# A minibinder against a HotDog domain from Pirellulaceae

This site posed a problem of mixed chemistry. Aromatic and aliphatic side chains lay among glycines, exposed backbone and an aspartate, so a binder had to cover greasy surface without stranding polar groups. The target was a HotDog ACOT-type domain-containing protein from Pirellulaceae. Every structure and binding effect described here was predicted by computation, and none was measured.

Target sequence: MNFRYRSFETTFTVFPHMTNYMYPMVFGGEMLSQMDIAAAMNVRRALYDSPTGCDNAVTVHCTDINFLVGAQVGDLILLKSEIYEVGTKSISVRVEGYRERADGVEKLCDGRFIFVAQKDGATKPHGLEL

Starting binder, 94 residues: GLTEEEAEELSKVIKKAVEEYVKKHPHAELVSAEVQLVPLHGPEPLPLAIAYVFGVTEKEAEEIKKAQLKALKGHPLYTPELERRMVVSVMRLN

Folding the sequences together gives this model.
């Protein structure tokens, strides 16, 4: 492995605008967006060590997206991401989401996010190796 | 990519499929089903087909996901390009 940051962790709190006002459930699209942000930040940090100078990446595919339990307003969500595969131009990230409370941690969601690395807005081999 | 009008049409398709599933499972309740166009770090929004349901097991949620897929595969808007990009899922509410 020729780069420093294989994984990333971040948190967010569920606010009312992320939920349906009649049901205290987080919209699936909002969870997916937050998961993508976490994955994108992991990829951006991995690219700090790109031998070819790639400085950006775009999400091109999402797969194996599962929403196991709905989150509620005020929940603390922990997102954990890890790069599990690198191609020539692609970087594949798994993301898991957890609800953290005083009595434990519950898994809420998971998914896979596939990025393509870029330099100056153009797709380019990133030179990263696992 | 998929327009808002096309997403609304597909929302009706998945909602009907999930309603028919839920009728056969008296403990389940459908809250809503829709196709959302989710902005990600990419050139186009991601199409997310999602149903929000009470009272289902993890196995039943998987069956609901399959019911959505079956209904989508029968629709002209569900092209190979959409199949590659669309995420189909279920949000379990408890």

The binder presented three strands and a loop to the target. At each step, a script altered the best design so far, called the working design, and the variant was compared with it.

## The loop and the third strand

The run opened with p.Gly42Thr in the binder's loop, where the glycine only grazed target Val58 and Thr59. The variant was expected to equal the working design in binding. The threonine rested against Thr59, and binder Leu40 reached target Ser33, but these small additions apparently counted for little. Gly42 stayed.

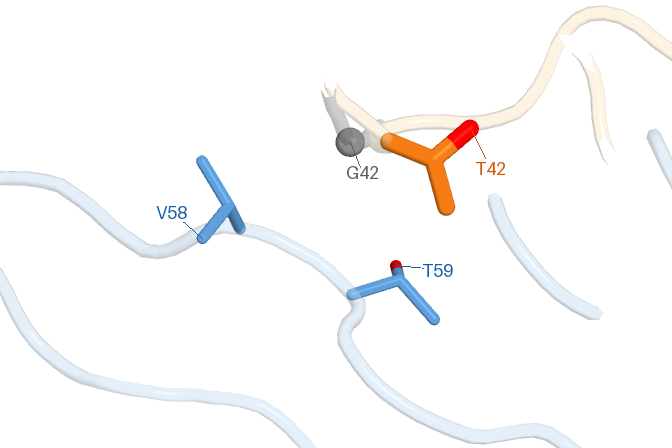
The p.Gly42Thr change beside target Val58 and Thr59, with the old side chain gray, the new one orange and target residues blue. These views use one predicted model apiece and draw its polar contacts as dashes; the text goes by what most predictions agree on, which may be fewer bonds.

Next, p.Leu93Met replaced a third-strand leucine that lay against target Met25. The binder was predicted to bind no differently. Methionine touched both Met25 and Tyr23, and binder Val38 picked up target Ser33. Either hydrophobic side chain seemed adequate here, and the leucine was retained.

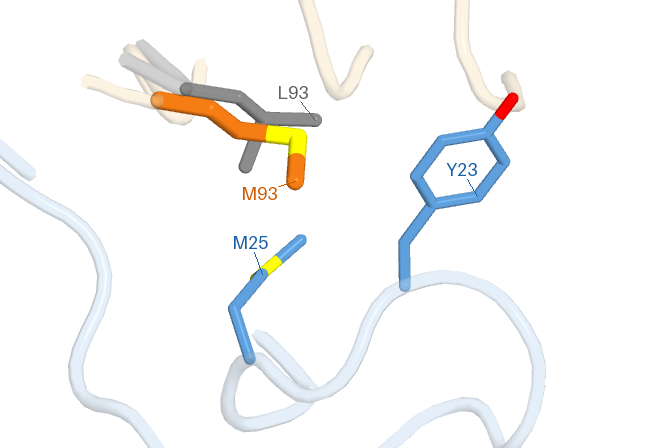
The p.Leu93Met change with target Tyr23 and Met25.

On the same strand, p.Met91Phe replaced a methionine that covered target Phe67 and Gly70. This seemed to hurt predicted binding severely, and it was dropped. The ring kept both contacts and added target Gly28, but the backbone hydrogen bond between binder Arg92 and target Gly70 disappeared. A rigid ring probably fitted poorly where a flexible chain could adapt.

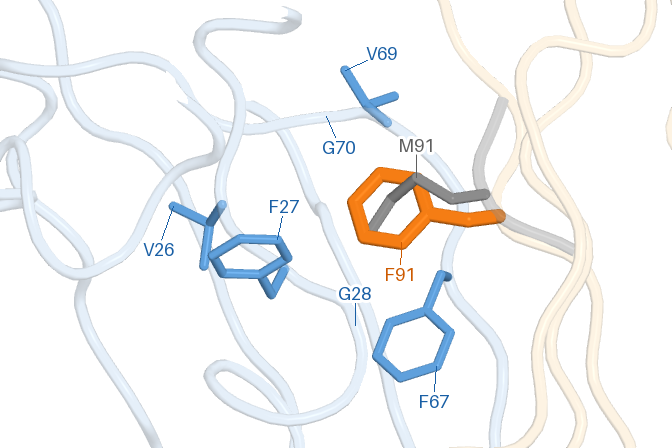
The p.Met91Phe change near target Gly28, Phe67 and Gly70.

Binder Ser89, also in the third strand, sat against target Phe67. With p.Ser89Ala in place, the binder was computed to outperform the working design. Alanine touched the same residue, so no new contact explained the gain. Plausibly, a methyl group suited the aromatic neighbour better than a hydroxyl, which is costly to bury without a partner. This variant became the working design.

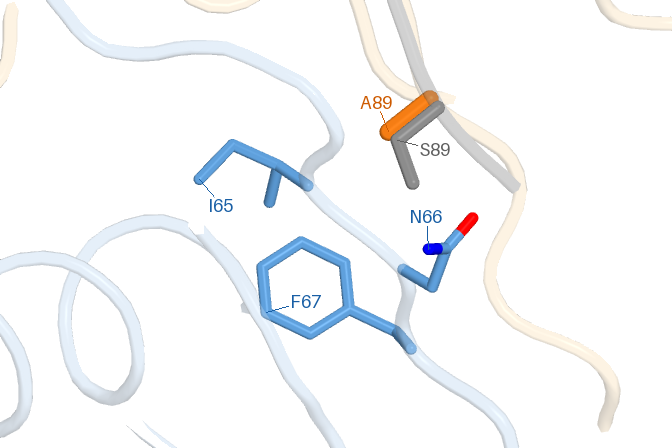
The p.Ser89Ala change beside target Ile65, Asn66 and Phe67.

In that design, binder Arg92 only brushed the target from Phe67 to Gly70. Given p.Arg92Ala, the variant was expected to bind about as well. Ala92 made the backbone hydrogen bond to Gly70, which needs no particular side chain. The arginine's charge and length therefore looked dispensable, though the change was not adopted.

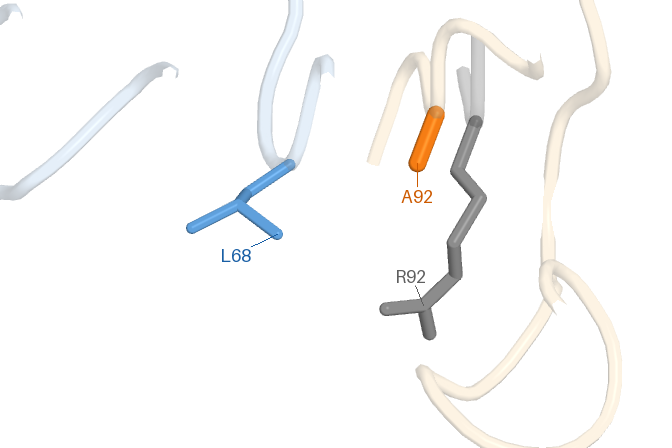
The p.Arg92Ala change near target Leu68.

## The strands and the helix

One step combined p.Gln36Pro and p.Met91Val. Binder Gln36, in the first strand, had hydrogen-bonded to the backbone of target Gly29, while Met91 touched target Phe67 and Gly70. The pair was predicted to make the binder bind worse and was discarded. Proline made no lasting contact, and valine reached only Phe67. The lost hydrogen bond, proline's poor fit in strands or valine's shorter reach could each have been responsible.

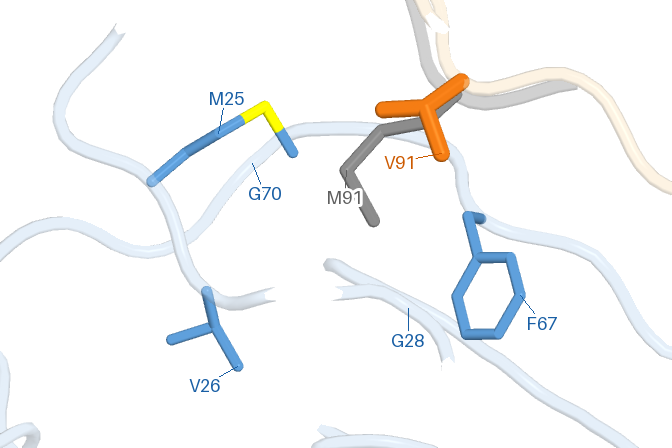
The p.Met91Val change near target Phe67 and Gly70.

The change p.Ile14Val fell in the binder's first helix, at a residue with no persistent target contact. It appeared neutral for predicted binding. Valine stayed clear of the target too, and losing one carbon was presumably tolerated by the fold. Ile14 remained.

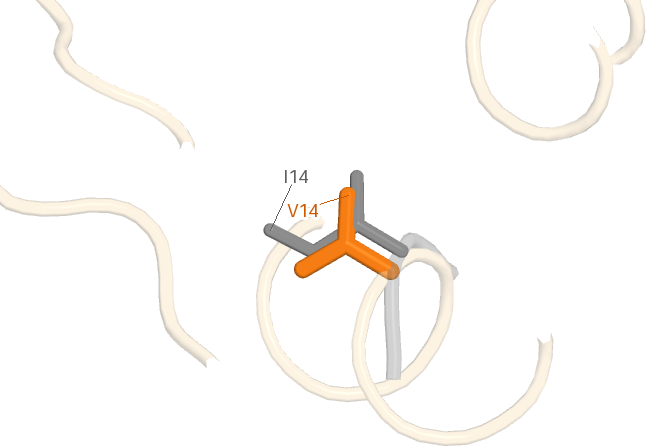
The p.Ile14Val change, with no target residue close enough to be drawn.

Then p.Phe54Met came together with p.Ala89Ile. Binder Phe54, in the second strand, had begun against target Tyr23 but had no steady partner in this working design; Ala89 touched target Phe67. With both changes in place, the modelled binder underperformed the working design, which was kept. Met54 found no partner either, while Ile89 touched target Ile65 as well as Phe67. The branched side chain may have crowded a tight spot, although the change at 54 could not be excluded.

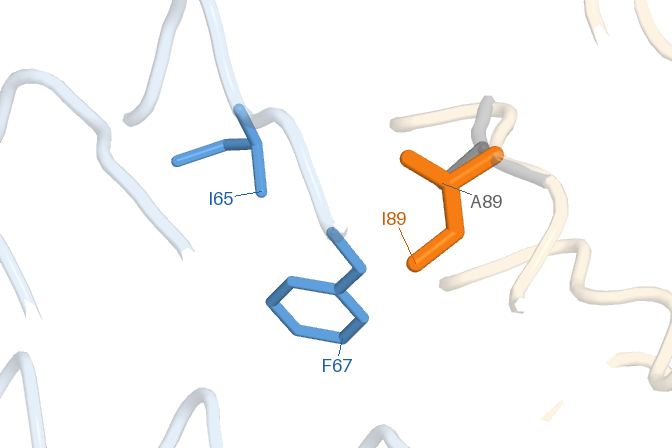
The p.Ala89Ile change with target Ile65 and Phe67.

## The loop and its neighbouring strands

The change p.His41Ile replaced a well-connected loop residue. Binder His41 hydrogen-bonded to target Asp36 through both side chain and backbone, leaned on target Ile37 and Ala40, and paired its backbone with that of target Thr59. The variant was expected to match the working design. Isoleucine lost the side-chain bond and the Ile37 contact, but still touched Ala40 and made backbone bonds to Asp36 and Thr59. The main chain thus seemed to do most of the work. His41 was left in place.

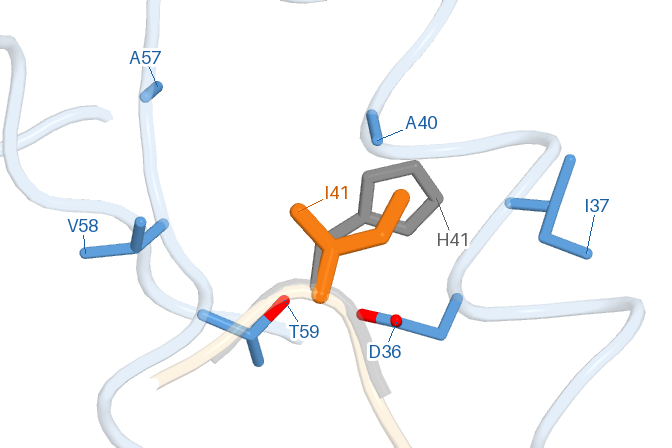
The p.His41Ile change among target Asp36, Ile37, Ala40 and Thr59.

Another step paired p.Leu40Lys with p.Tyr52Phe. Binder Leu40 had nestled in the loop against target Leu32, Asp36 and Thr59, and second-strand Tyr52 had hydrogen-bonded to the backbone of target Gly28. Together the changes made predicted binding far worse, and both were rejected. The complex could not be modelled reliably, so no new contacts could be read. Burying a charge beside Leu32 might have been costly even with Asp36 nearby, as might removing the tyrosine's hydroxyl.

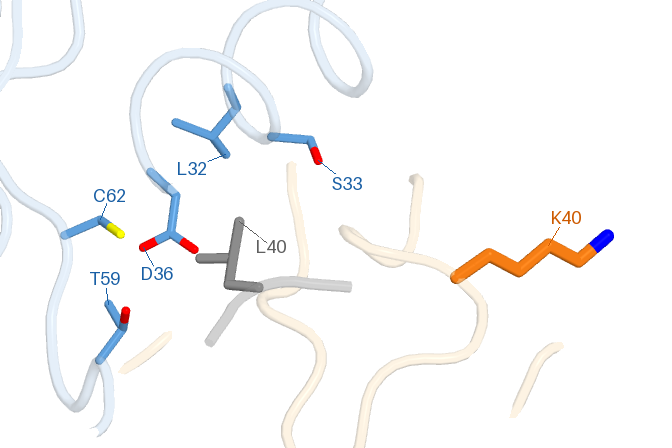
The p.Leu40Lys change, laid onto the earlier design's pose, near target Leu32, Asp36 and Thr59.

The changes p.Leu40Ser and p.Phe54Leu again replaced the leucine that touched target Leu32, Asp36 and Thr59, along with the then unengaged phenylalanine. They seemed to hurt predicted binding and were not kept. Ser40 only skimmed Asp36 and Thr59. Leu54 reached target Tyr23, binder Leu48 met target Leu32, and binder Lys65 hydrogen-bonded to the backbone of target Ile65. These gains perhaps failed to repay the lost packing at 40, though neither change was tested alone.

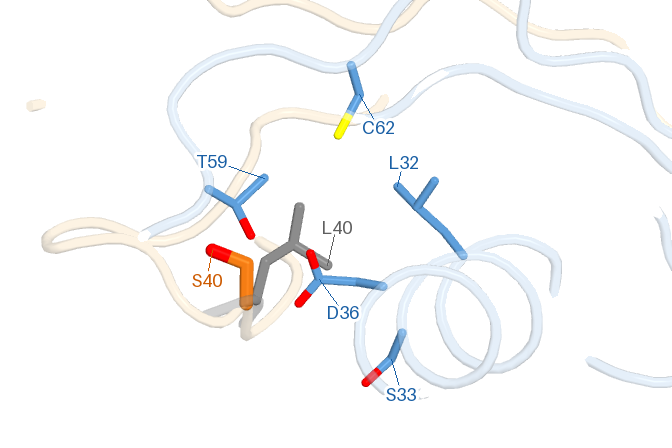
The p.Leu40Ser change near target Leu32, Asp36 and Thr59.

Back on the third strand, p.Ala89Glu replaced the alanine facing target Phe67. With it in place, the binder was computed to fall far below the working design, and Ala89 stayed. No trustworthy binding arrangement emerged. A carboxylate would probably have been stripped of water beside Phe67 and Ile65. This fitted the serine and isoleucine results, if the position called for something both small and nonpolar.

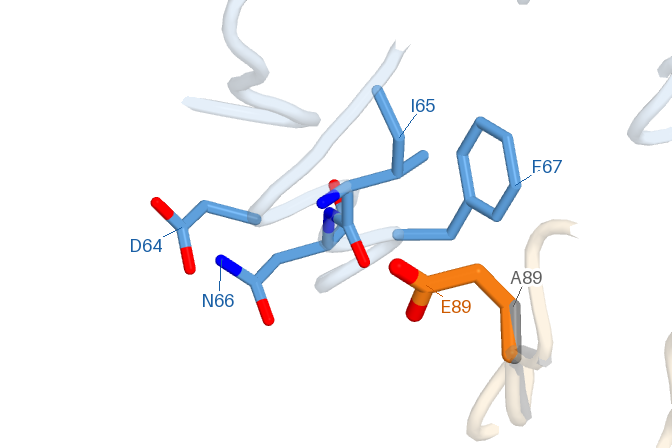
The p.Ala89Glu change, laid onto the earlier design's pose, beside target Asp64, Ile65, Asn66 and Phe67.

In the loop, p.Leu40Ala and p.Gly42Lys replaced the leucine against target Leu32, Asp36 and Thr59 and the glycine skimming target Val58 and Thr59. The variant was expected to fall short of the working design and was set aside. Ala40 scarcely reached Asp36, and Lys42 engaged no more than glycine had. Binder His41 gained a backbone bond to Thr59 and binder Leu48 met Leu32, but binder Val87 lost target Cys62. Every replacement of Leu40 had accompanied a predicted loss, suggesting that its hydrophobic bulk mattered, though a second change was always present.

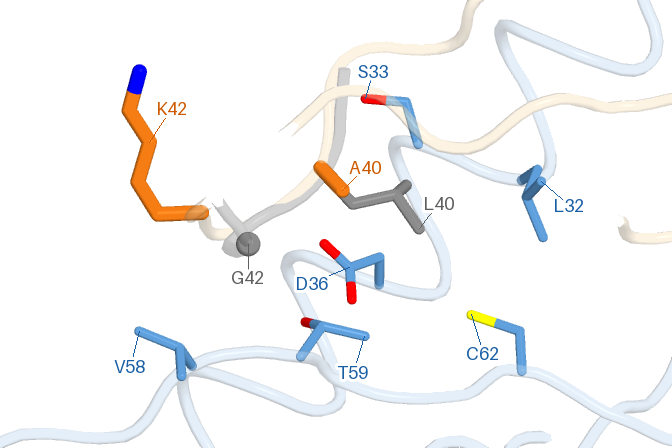
The p.Leu40Ala and p.Gly42Lys changes near target Leu32, Asp36, Val58 and Thr59.

## Facing the target from Tyr23 to Gly29

The pair p.Lys15Glu and p.Gln36Glu altered a helix residue without lasting target contact and the glutamine bonded to the backbone of target Gly29. It was predicted to make the binder bind better, and both changes entered the working design. Glu15 remained out of contact, and Glu36 kept the Gly29 bond. Binder His41 added packing against target Asp36, while binder Leu40 lost target Thr59. These shifts hardly explained the gain. A carboxylate might accept a stronger bond from the backbone amide, or the added negative charge might have helped more generally; neither change could be credited alone.

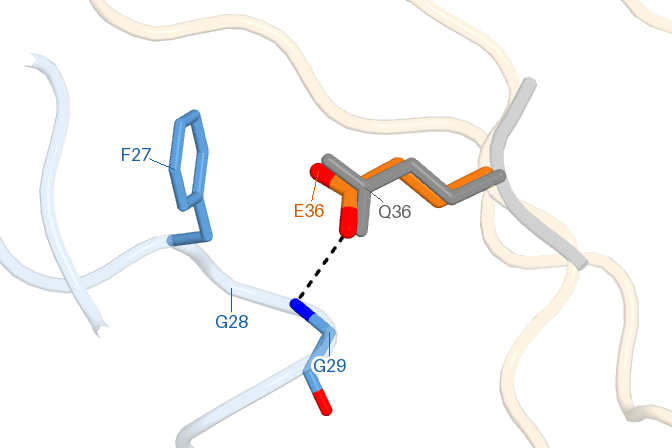
The p.Gln36Glu change with target Phe27, Gly28 and Gly29.

Binder Phe54 now lay against target Tyr23 again, and p.Phe54Lys replaced it. This seemed to damage predicted binding badly, so the phenylalanine stayed. The variant could not be placed on the target with confidence. Lysine may have spoiled a hydrophobic patch or the binder's own packing. The milder losses in variants carrying methionine or leucine here were compatible with either reading.

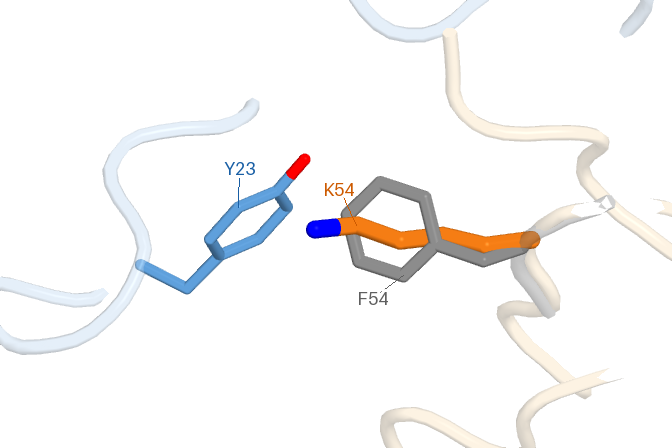
The p.Phe54Lys change, laid onto the earlier design's pose, beside target Tyr23.

The changes p.Leu48Ile and p.Met91Tyr replaced a second-strand leucine touching target Gly28 and Phe67 and the methionine over target Phe67 and Gly70. With both in place, the modelled binder underperformed the working design, and neither was kept. Ile48 held only Phe67. Tyr91 retained methionine's contacts, added Gly28 and hydrogen-bonded to the backbone of target Val26. Binder Leu40 regained target Thr59, but binder His41 lost its packing against target Asp36, and binder Leu46 lost target Leu32. As with phenylalanine at 91, the bond from binder Arg92 to Gly70 vanished, hinting that a ring displaced the strand, although the isoleucine may have shared the blame.

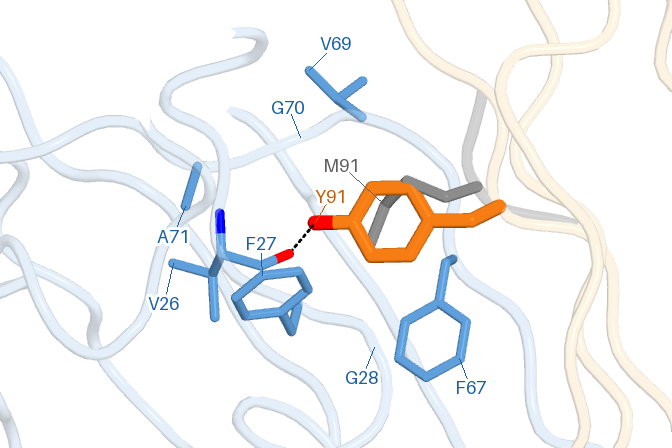
The p.Met91Tyr change near target Val26, Gly28, Phe67 and Gly70.

## What the target wanted from a binder

The best design carried p.Lys15Glu, p.Gln36Glu and p.Ser89Ala. It was predicted to bind far better than the starting binder, through a confidently modelled interface.

Final binder: GLTEEEAEELSKVIEKAVEEYVKKHPHAELVSAEVELVPLHGPEPLPLAIAYVFGVTEKEAEEIKKAQLKALKGHPLYTPELERRMVVAVMRLN

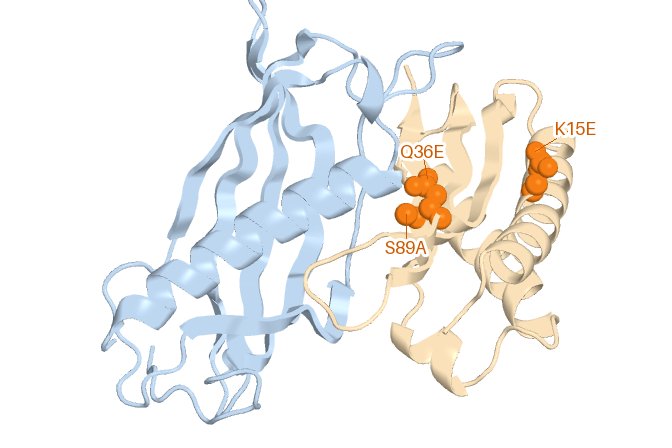
The whole final complex, with the target pale blue, the binder pale orange and side chains that differ from the start shown as orange spheres.

The predictions favored a nonpolar cover for target Phe67, supplied by binder Leu48, Ile50, Ala89 and Met91, with a small side chain at 89 and a flexible one at 91. They also favored leucine at binder position 40 and a hydrophobic residue, preferably phenylalanine, at 54 beside target Tyr23. Binder Val38, Leu46 and Val87 extended the packing over target Leu32, Cys62 and Ile65, but were never varied.

The modelled polar anchors mostly involved target backbone: binder Glu36 to Gly29, Tyr52 to Gly28, His41 to Thr59, and Arg92 to Phe67 and Gly70. Glutamate at 36 was favored in company with Glu15, while positions 14, 41, 42, 92 and 93 tolerated the replacements tried.

The clearest things to avoid, by prediction, were glutamate at 89, lysine at 54 and phenylalanine at 91. Paired changes also cautioned against proline at 36, replacing Leu40, removing the Tyr52 hydroxyl and enlarging Ala89. Throughout, the predictions favored side chains that fitted their surroundings over ones that merely touched more of the target.